Target, an AcrR family transcriptional regulator from Microbacteriaceae: MAAPRTKYGTGREMLLEAAVRVVAQHGLHGMTFRKVADEAGVNNSLVSHHFGSLPALAAGALDWSVSTALRDSHLPAFADSEQEYRDALRSTLADELDLHVYQYEMVLEASRDESLRPQIVDLYARYTAEIERSVFGDQPSRADRAAARAIFAAIDGLVLQFVGGAITPEDFDESVSAIWRYAESIRAGEAS

Starting design, a 63-residue minibinder: MRKRPLTKAEKKRLKKLEKRLDKLIEERKKAKEAGGPGSSFLYFLLTLQIIMTYREIQNIKNR

Backbone model:
């Protein structure tokens, strides 16, 4: 099936997901209400009614993309068989990199549009907080937050390299193993 | 989207990637079952590895 499918079943979220796909495929300059409506299979006036402006649509899609990426990192698949579980996982992850491509487009746009900066600050804070929680648990020190930012920056750089075609999944694995050992070293040092 | 038969090299690469994907999915399941903060971070990293492997498989199939 070529038609887009929303993971969360609201009309607004369908449009946000469509915006992400449009930008991931055509770049940020290629996003229009018409292209988003075509991607979502709806009337152009419905998109403009929900969002009022392209900046509002872009901001909503950015927030949605971060929430979605973080939720998908915790994927529980409800399934009756291993095959159904694997199919659900593949379906959920099919467009996952488009979320990151969208986010990179918006980060670069923020270098030229300071009005986007609060949203970019929020984006990185949310990802850093997830790393902080996943490595150090519920009571991180100030040093743990700095380490979490460094860990995320390394992961983020590798994702960017992969999206740009510079590395293979195997190259990512090798570098991720180094990041894992660094994080374990910090966590183990705190426990001692 | 271009449709053509897979080359011998592409078939070999796909076989390797599918085996890798199966391994990563199993390791991710083990990480979730283990629990704890270190296991949560491992789960996150394995999720990224799975996503990248899946994207490479799709790129080859849609070439």
């Amino acid at each position: 099936m070529a038609a887009p499918r929303t993971k969360y079943g609201t009309g607004r979220e369908m449009l946000l997901e469509a915006a992400v796909r449009v930008v991931a495929q055509h770049g940020l300059h290629g996003m229009t209400f018409r292209k988003v409506a075509d991607e979502a299979g709806v009337n152009n006036s419905l998109v403009s009614h929900h969002f009022g402006s392209l900046p509002a649509l872009a901001a909503g899609a950015l927030d949605w993309s971060v929430s979605t990426a973080l939720r998908d990192s915790h994927l529980p698949a409800f399934a009756d068989s291993e095959q159904e579980y694997r199919d659900a996982l593949r379906s959920t992850l099919a467009d996952e990199l488009d979320l990151h491509v969208y986010q990179y487009e918006m980060v670069l746009e923020a270098s030229r549009d300071e009005s986007l900066r609060p949203q970019i600050v929020d984006l990185y804070a949310r990802y850093t907080a997830e790393i902080e929680r996943s490595v150090f648990g519920d009571q991180p020190s100030r040093a743990d937050r700095a380490a979490a930012r460094a860990i995320f920056a390394a992961i983020d750089g590798l994702v960017l390299q992969f999206v740009g075609g510079a590395i293979t999944p195997e190259d990512f694995d090798e570098s991720v193993s180094a990041i894992w050992r660094y994080a374990e070293s910090i966590r183990a040092g705190e426990a001692s | 989207m271009r449709k053509r038969p897979l080359t011998k090299a592409e078939k070999k690469r796909l076989k390797k990637l599918e085996k890798r994907l199966d391994k990563l999915i199993e390791e991710r399941k083990k990480a979730k079952e283990a629990g704890g903060p270190g296991s949560s971070f491992l789960y996150f990293l394995l999720t990224l590895q799975i996503i990248m492997t899946y994207r490479e498989i799709q790129n080859i199939k849609n070439r």

The site is a largely hydrophobic surface bordered by charged residues. The binder's second helix lies along it, with F41 against target I131, I155 and W180 at one end and M52 against target V159, F162 and F172 toward the other. The first helix reaches the border, forming salt bridges with target R86, E170 and D173.

All structures and binding effects described here are computed predictions, with no measurements behind them. Each step makes substitutions in the incumbent, the best design so far, and is compared with it.

## Step 1: F41A

Binder F41, here cut back to alanine, sits among target I131, S134, V135, I151, I155, W180 and A183. The variant ranks lower, and the starting design stays. No reliable placement on the target emerges, probably because a methyl group leaves empty much of the hydrophobic pocket that the ring fills.

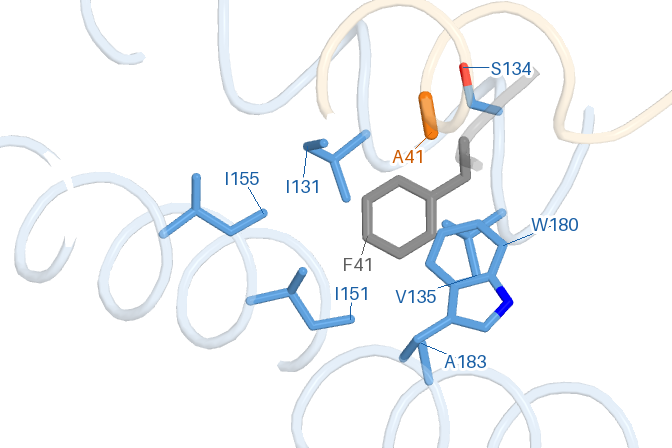
F41A near target I131, I155 and W180, with the old side chain in gray, the new one in orange and target residues in blue. Each close-up shows one of several predicted models, with close polar atoms joined by dashes; only those that persist from model to model count as bonds in the text.

## Step 2: R28K and I51S

In the first helix, R28 only grazes target D72, S73, L75, Y85 and L89. In the second, I51 rests against target L93, E96 and L97. The pair ranks higher and becomes the incumbent.

K28 just brushes target L93, while S51 stays against E96 and L97 and hydrogen bonds to the L93 backbone. Contacts shift farther away too, including a new backbone hydrogen bond between binder G38 and target S134. The small serine may let the helix settle differently, but neither substitution can be credited alone.

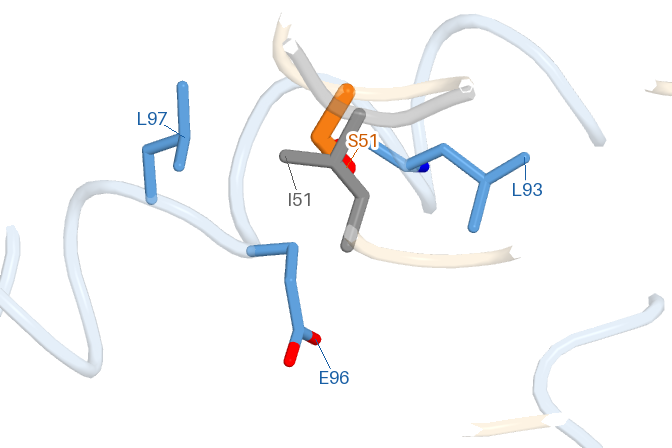
I51S beside target L93, E96 and L97.

## Step 3: F41A and M52F

Binder F41 fills the pocket around target I131, I155 and W180, and M52 lies among target L97, V159, F162, P169 and F172. With both replaced, the design ranks far lower and is dropped. Its bound arrangement is uncertain. Disturbing both hydrophobic anchors at once is a plausible cause, though this step cannot separate their effects.

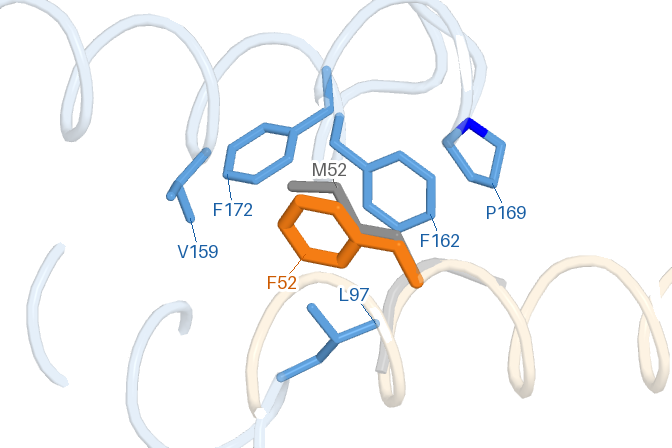
M52F with target L97, V159, F162, P169 and F172.

## Step 4: M52F

This time only M52 changes, in its pocket between target L97, V159, F162, P169 and F172. The result ranks lower, so methionine stays. The variant has no dependable bound structure to inspect, but a rigid ring may fit poorly where a flexible chain can adapt.

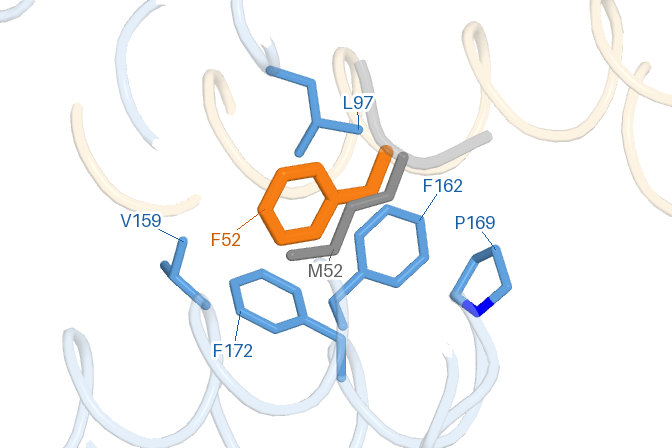
M52F in the pocket lined by target V159, F162 and F172.

## Step 5: L45V

Valine replaces binder L45, which touches target I155, V176 and W180. This design ranks higher and takes over as the incumbent. V45 keeps only the V176 contact, and binder Y43 gains a hydrogen bond to the backbone of target D72. The shorter side chain may ease crowding near W180, although the contacts alone do not establish why it helps.

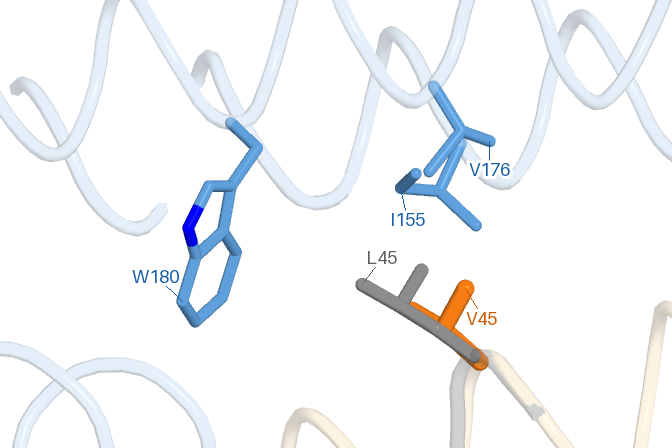
L45V facing target I155, V176 and W180.

## Step 6: K32F and Q49E

Both original residues make hydrogen bonds, K32 to the backbone of target D72 and Q49 to target D173. Q49 also leans on target F172. The double substitution ranks lower and is not kept.

F32 finds no lasting partner, and binder Y43 loses its own bond to D72. E49 still meets F172 but brings a negative charge close to D173. Lost hydrogen bonds, repulsion or both could be responsible.

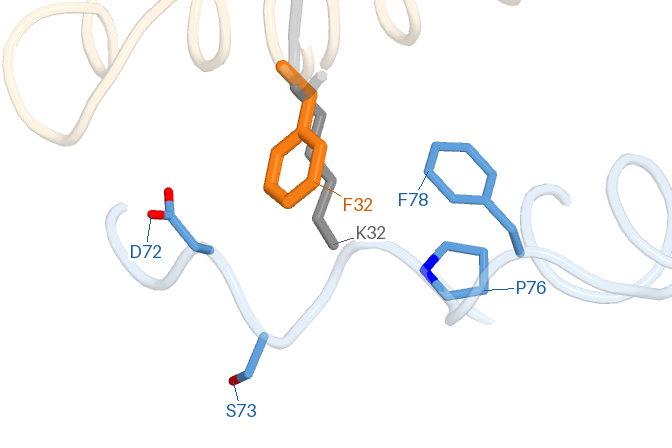
K32F near target D72, S73, P76 and F78.

## Step 7: M52F

Phenylalanine now replaces M52 in the design carrying V45, where methionine contacts target L97, V159, F162, P169 and F172. It ranks far lower, leaving the incumbent in place.

The ring reaches the same residues. Elsewhere, binder Y54 gains contact with target L93, but binder R55 loses its salt bridge to target D98, and binder K61 approaches the like-charged target R90. The bulkier side chain may be displacing the end of the helix.

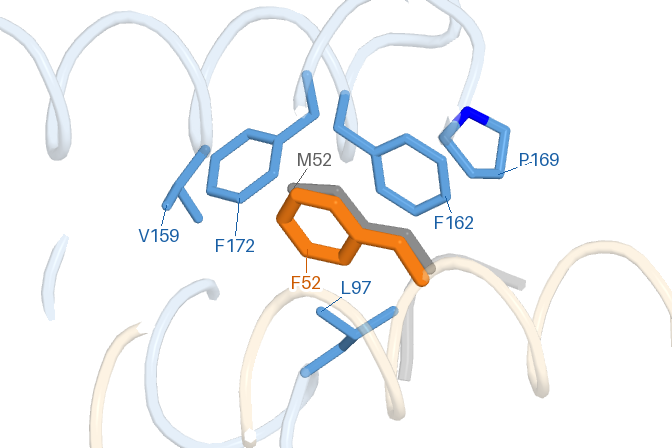
M52F surrounded by target L97, V159, F162, P169 and F172.

## Step 8: D22A and R55M

Binder D22 forms a salt bridge with target R86. Binder R55 forms another with target D98 while lying against L97 and F162. Replacing both gives a design that ranks far lower and is set aside. It cannot be placed on the target with confidence. Losing both charge pairs may be costly, but the share due to each substitution is unknown.

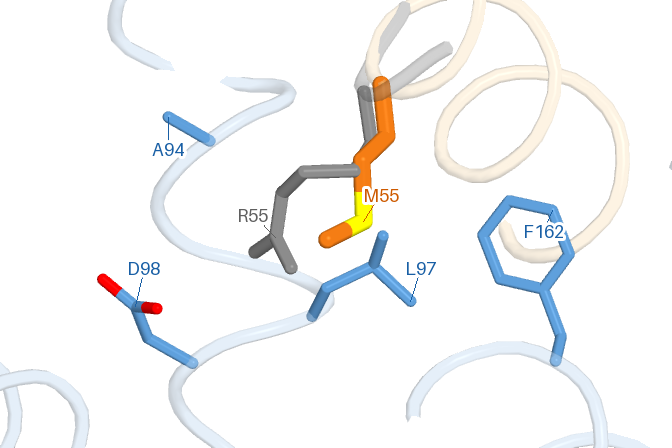
R55M beside target A94, L97, D98 and F162.

## Step 9: L17I

Binder L17, in the first helix, makes only glancing contact with target E170. The isoleucine version ranks lower, and leucine is retained. I17 touches E170 just as lightly, while binder E56 now sits near that same acidic residue. An indirect shift could explain the result, as could isoleucine's weaker preference for helices.

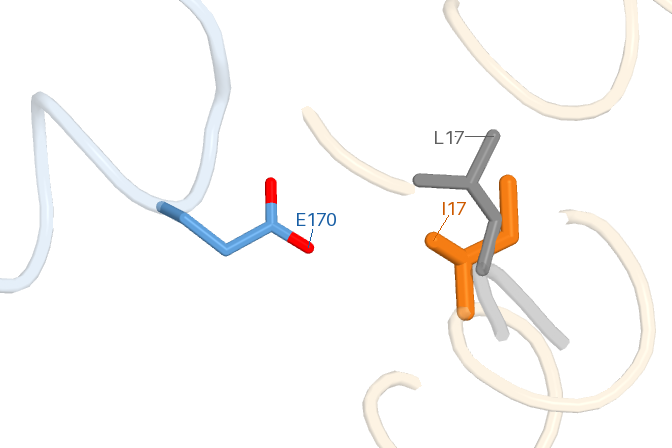
L17I next to target E170.

## Step 10: L17M and R55K

L17 skims target E170, and R55 combines packing against target L97 and F162 with the D98 salt bridge. The variant ranks about level with the incumbent, which stays.

M17 lightly touches target P169 and E170. K55 preserves the packing but lacks the salt bridge. That bridge may therefore be dispensable when a long, positive side chain remains, unless M17 is compensating.

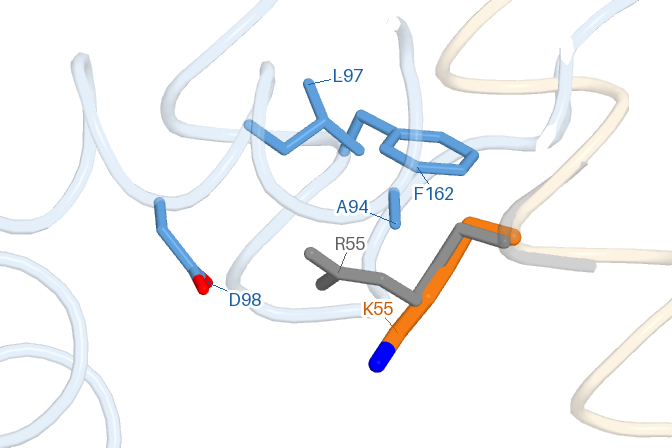
R55K with target A94, L97, D98 and F162.

## Step 11: L17I and F41Y

Binder L17 sits at the fringe by target E170, whereas F41 is enclosed by target I131, V135, I151, I155 and W180. Together the substitutions rank far lower, and neither is carried forward.

No trustworthy complex is predicted. Since L17I alone costs less on the same incumbent, tyrosine probably adds to the penalty, perhaps by pushing a hydroxyl into nonpolar surroundings.

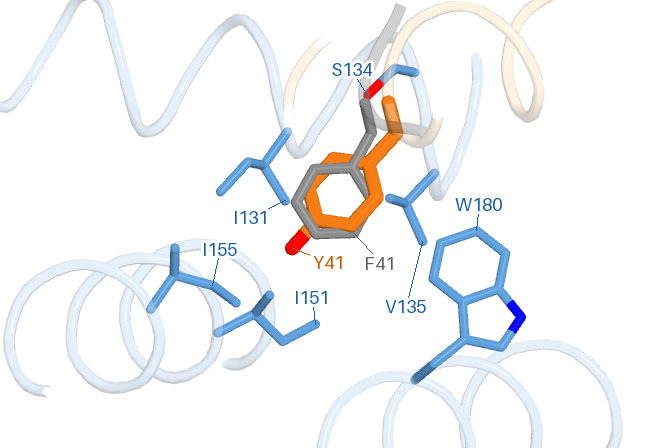
F41Y, with the variant laid onto the earlier design's pose, among target I131, V135, I151, I155 and W180.

## Step 12: Y43F

This substitution removes the hydroxyl from binder Y43, which rests on target D72 and hydrogen bonds to its backbone. The ranking is essentially unchanged, and tyrosine stays. F43 lies against target D72 and S73, while target S134 gains a hydrogen bond from binder S40 and contact with F41. Either the hydroxyl contributes little or these gains offset its loss.

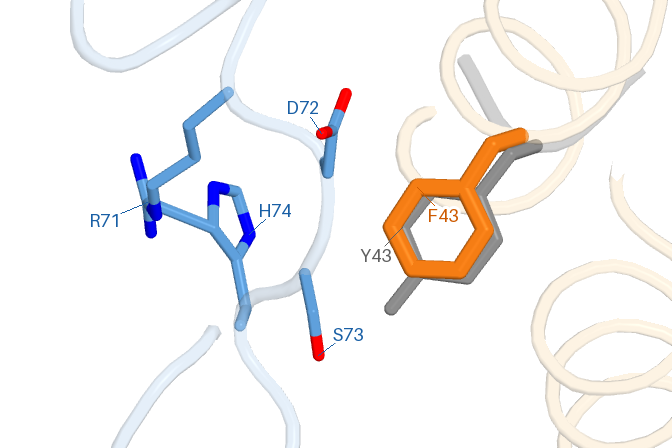
Y43F alongside target R71, D72, S73 and H74.

## Step 13: M52Q

Glutamine takes the place of M52 amid target L97, V159, F162, P169 and F172. The design ranks far lower and is discarded, with no well-defined binding mode. Glutamine resembles methionine in length and flexibility, so the likely problem is burying a polar amide in an oily pocket.

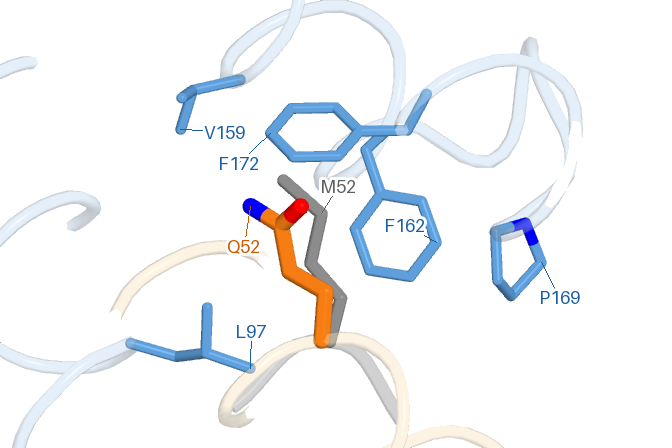
M52Q among target L97, V159, F162, P169 and F172.

## Step 14: K28L

Binder K28, introduced in step 2, scarcely reaches target L89 and L93. With leucine there, the design ranks higher and is the new incumbent.

L28 packs against target L89, binder T47 moves from target E96 to L93, and S51 hydrogen bonds to the L93 backbone. Binder F41 gains contact with target S134, while the Y43 bond to target D72 and the V45 contact with target V176 disappear. A nonpolar side chain probably suits this leucine patch better than a charged one.

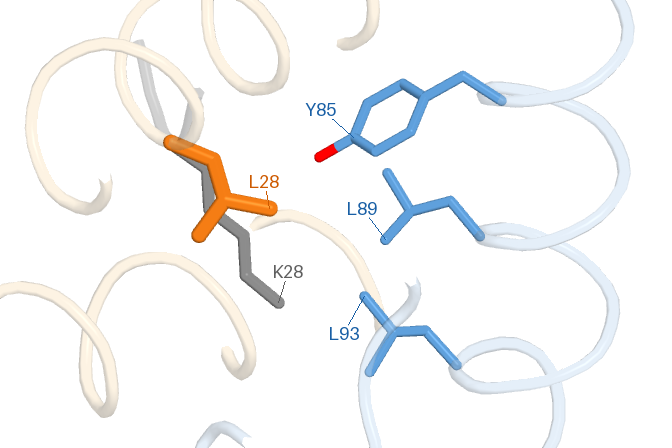
K28L facing target Y85, L89 and L93.

## Step 15: M52F

In the design carrying L28, binder M52 touches target V159, F162, P169 and F172. Phenylalanine ranks lower here and is not adopted.

F52 keeps those neighbors and adds target L97, and the first helix gains contacts, including a salt bridge from binder E18 to target R86. However, S51 loses its bond to target L93, and Y54 leaves target A94. As in step 7, the ring seems to fit only by altering how the rest of the binder sits.

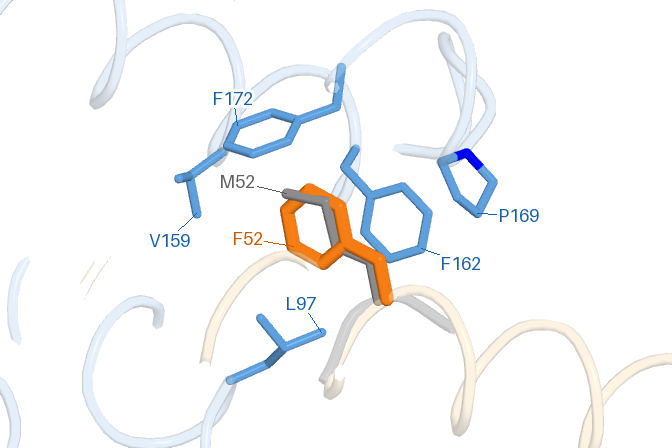
M52F against target L97, V159, F162, P169 and F172.

## Step 16: Q49E

Binder Q49 lies against target F172 and hydrogen bonds to D173. On its own, the change to glutamate ranks lower, so glutamine remains. E49 still touches F172, but a carboxylate now faces D173 in place of a hydrogen bond donor, making repulsion a likely cause. Among other shifts, binder Y54 loses its bond to the backbone of target R90.

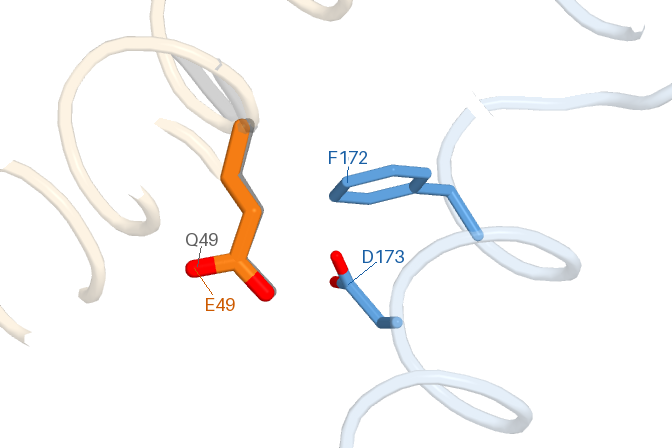
Q49E beside target F172 and D173.

## Step 17: E26N

Asparagine replaces binder E26, which sits close to the like-charged target E82. The two designs rank about the same, and the incumbent stands. N26 has no consistent target contact. The original repulsion is probably weak, as expected for charges screened by water at an interface edge.

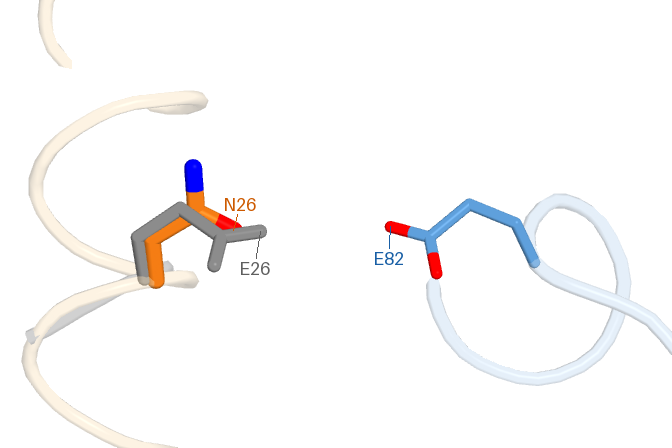
E26N near target E82.

## Step 18: D22Y

Binder D22, the salt bridge partner of target R86, becomes tyrosine. The variant ranks neither clearly higher nor lower, so aspartate is kept. Y22 lies against R86, suggesting that a ring packed on the arginine can stand in for the charge pair.

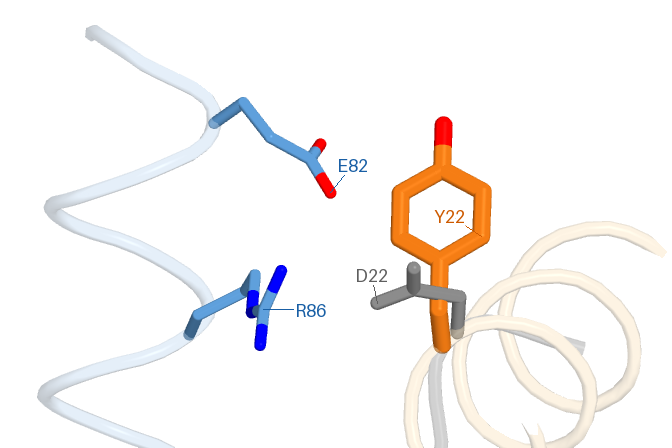
D22Y with target E82 and R86.

## The final design

The best design overall is the incumbent from step 14: MRKRPLTKAEKKRLKKLEKRLDKLIEELKKAKEAGGPGSSFLYFVLTLQISMTYREIQNIKNR

It differs from the start by R28L (by way of lysine), L45V and I51S. It ranks far higher than the starting design, and its interface is predicted with confidence.

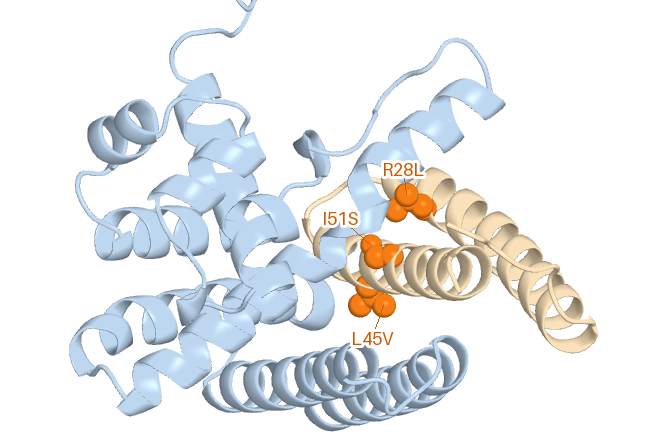
The final complex, with the target in pale blue, the binder in pale orange and the side chains of R28L, L45V and I51S as orange spheres.

## What this target wants

The predictions favor a helix with two hydrophobic anchors: phenylalanine at binder position 41, against target I131, I155 and W180, and methionine at 52, against target V159, F162, P169 and F172. Between them, binder F44 and L48 pack near target H100, though neither is varied here.

Around the anchors, fit appears to matter more than bulk. Valine is favored over leucine at binder position 45, and leucine over lysine at 28, beside target L89. Serine at 51 can bond to the target backbone, but its benefit is seen only together with R28K.

At the border, the predictions favor a neutral hydrogen bond donor at 49, facing target D173, and are consistent with a long, positive side chain at 55, across target L97 and F162. Other binder positions are more forgiving: 43 accepts tyrosine or phenylalanine, 22 aspartate or tyrosine, and 26 glutamate or asparagine.

For predicted binding, the changes to avoid are alanine and probably tyrosine at 41, a rigid phenylalanine or polar glutamine at 52, a negative charge at 49, isoleucine at 17, and removing the charges at 22 and 55 together.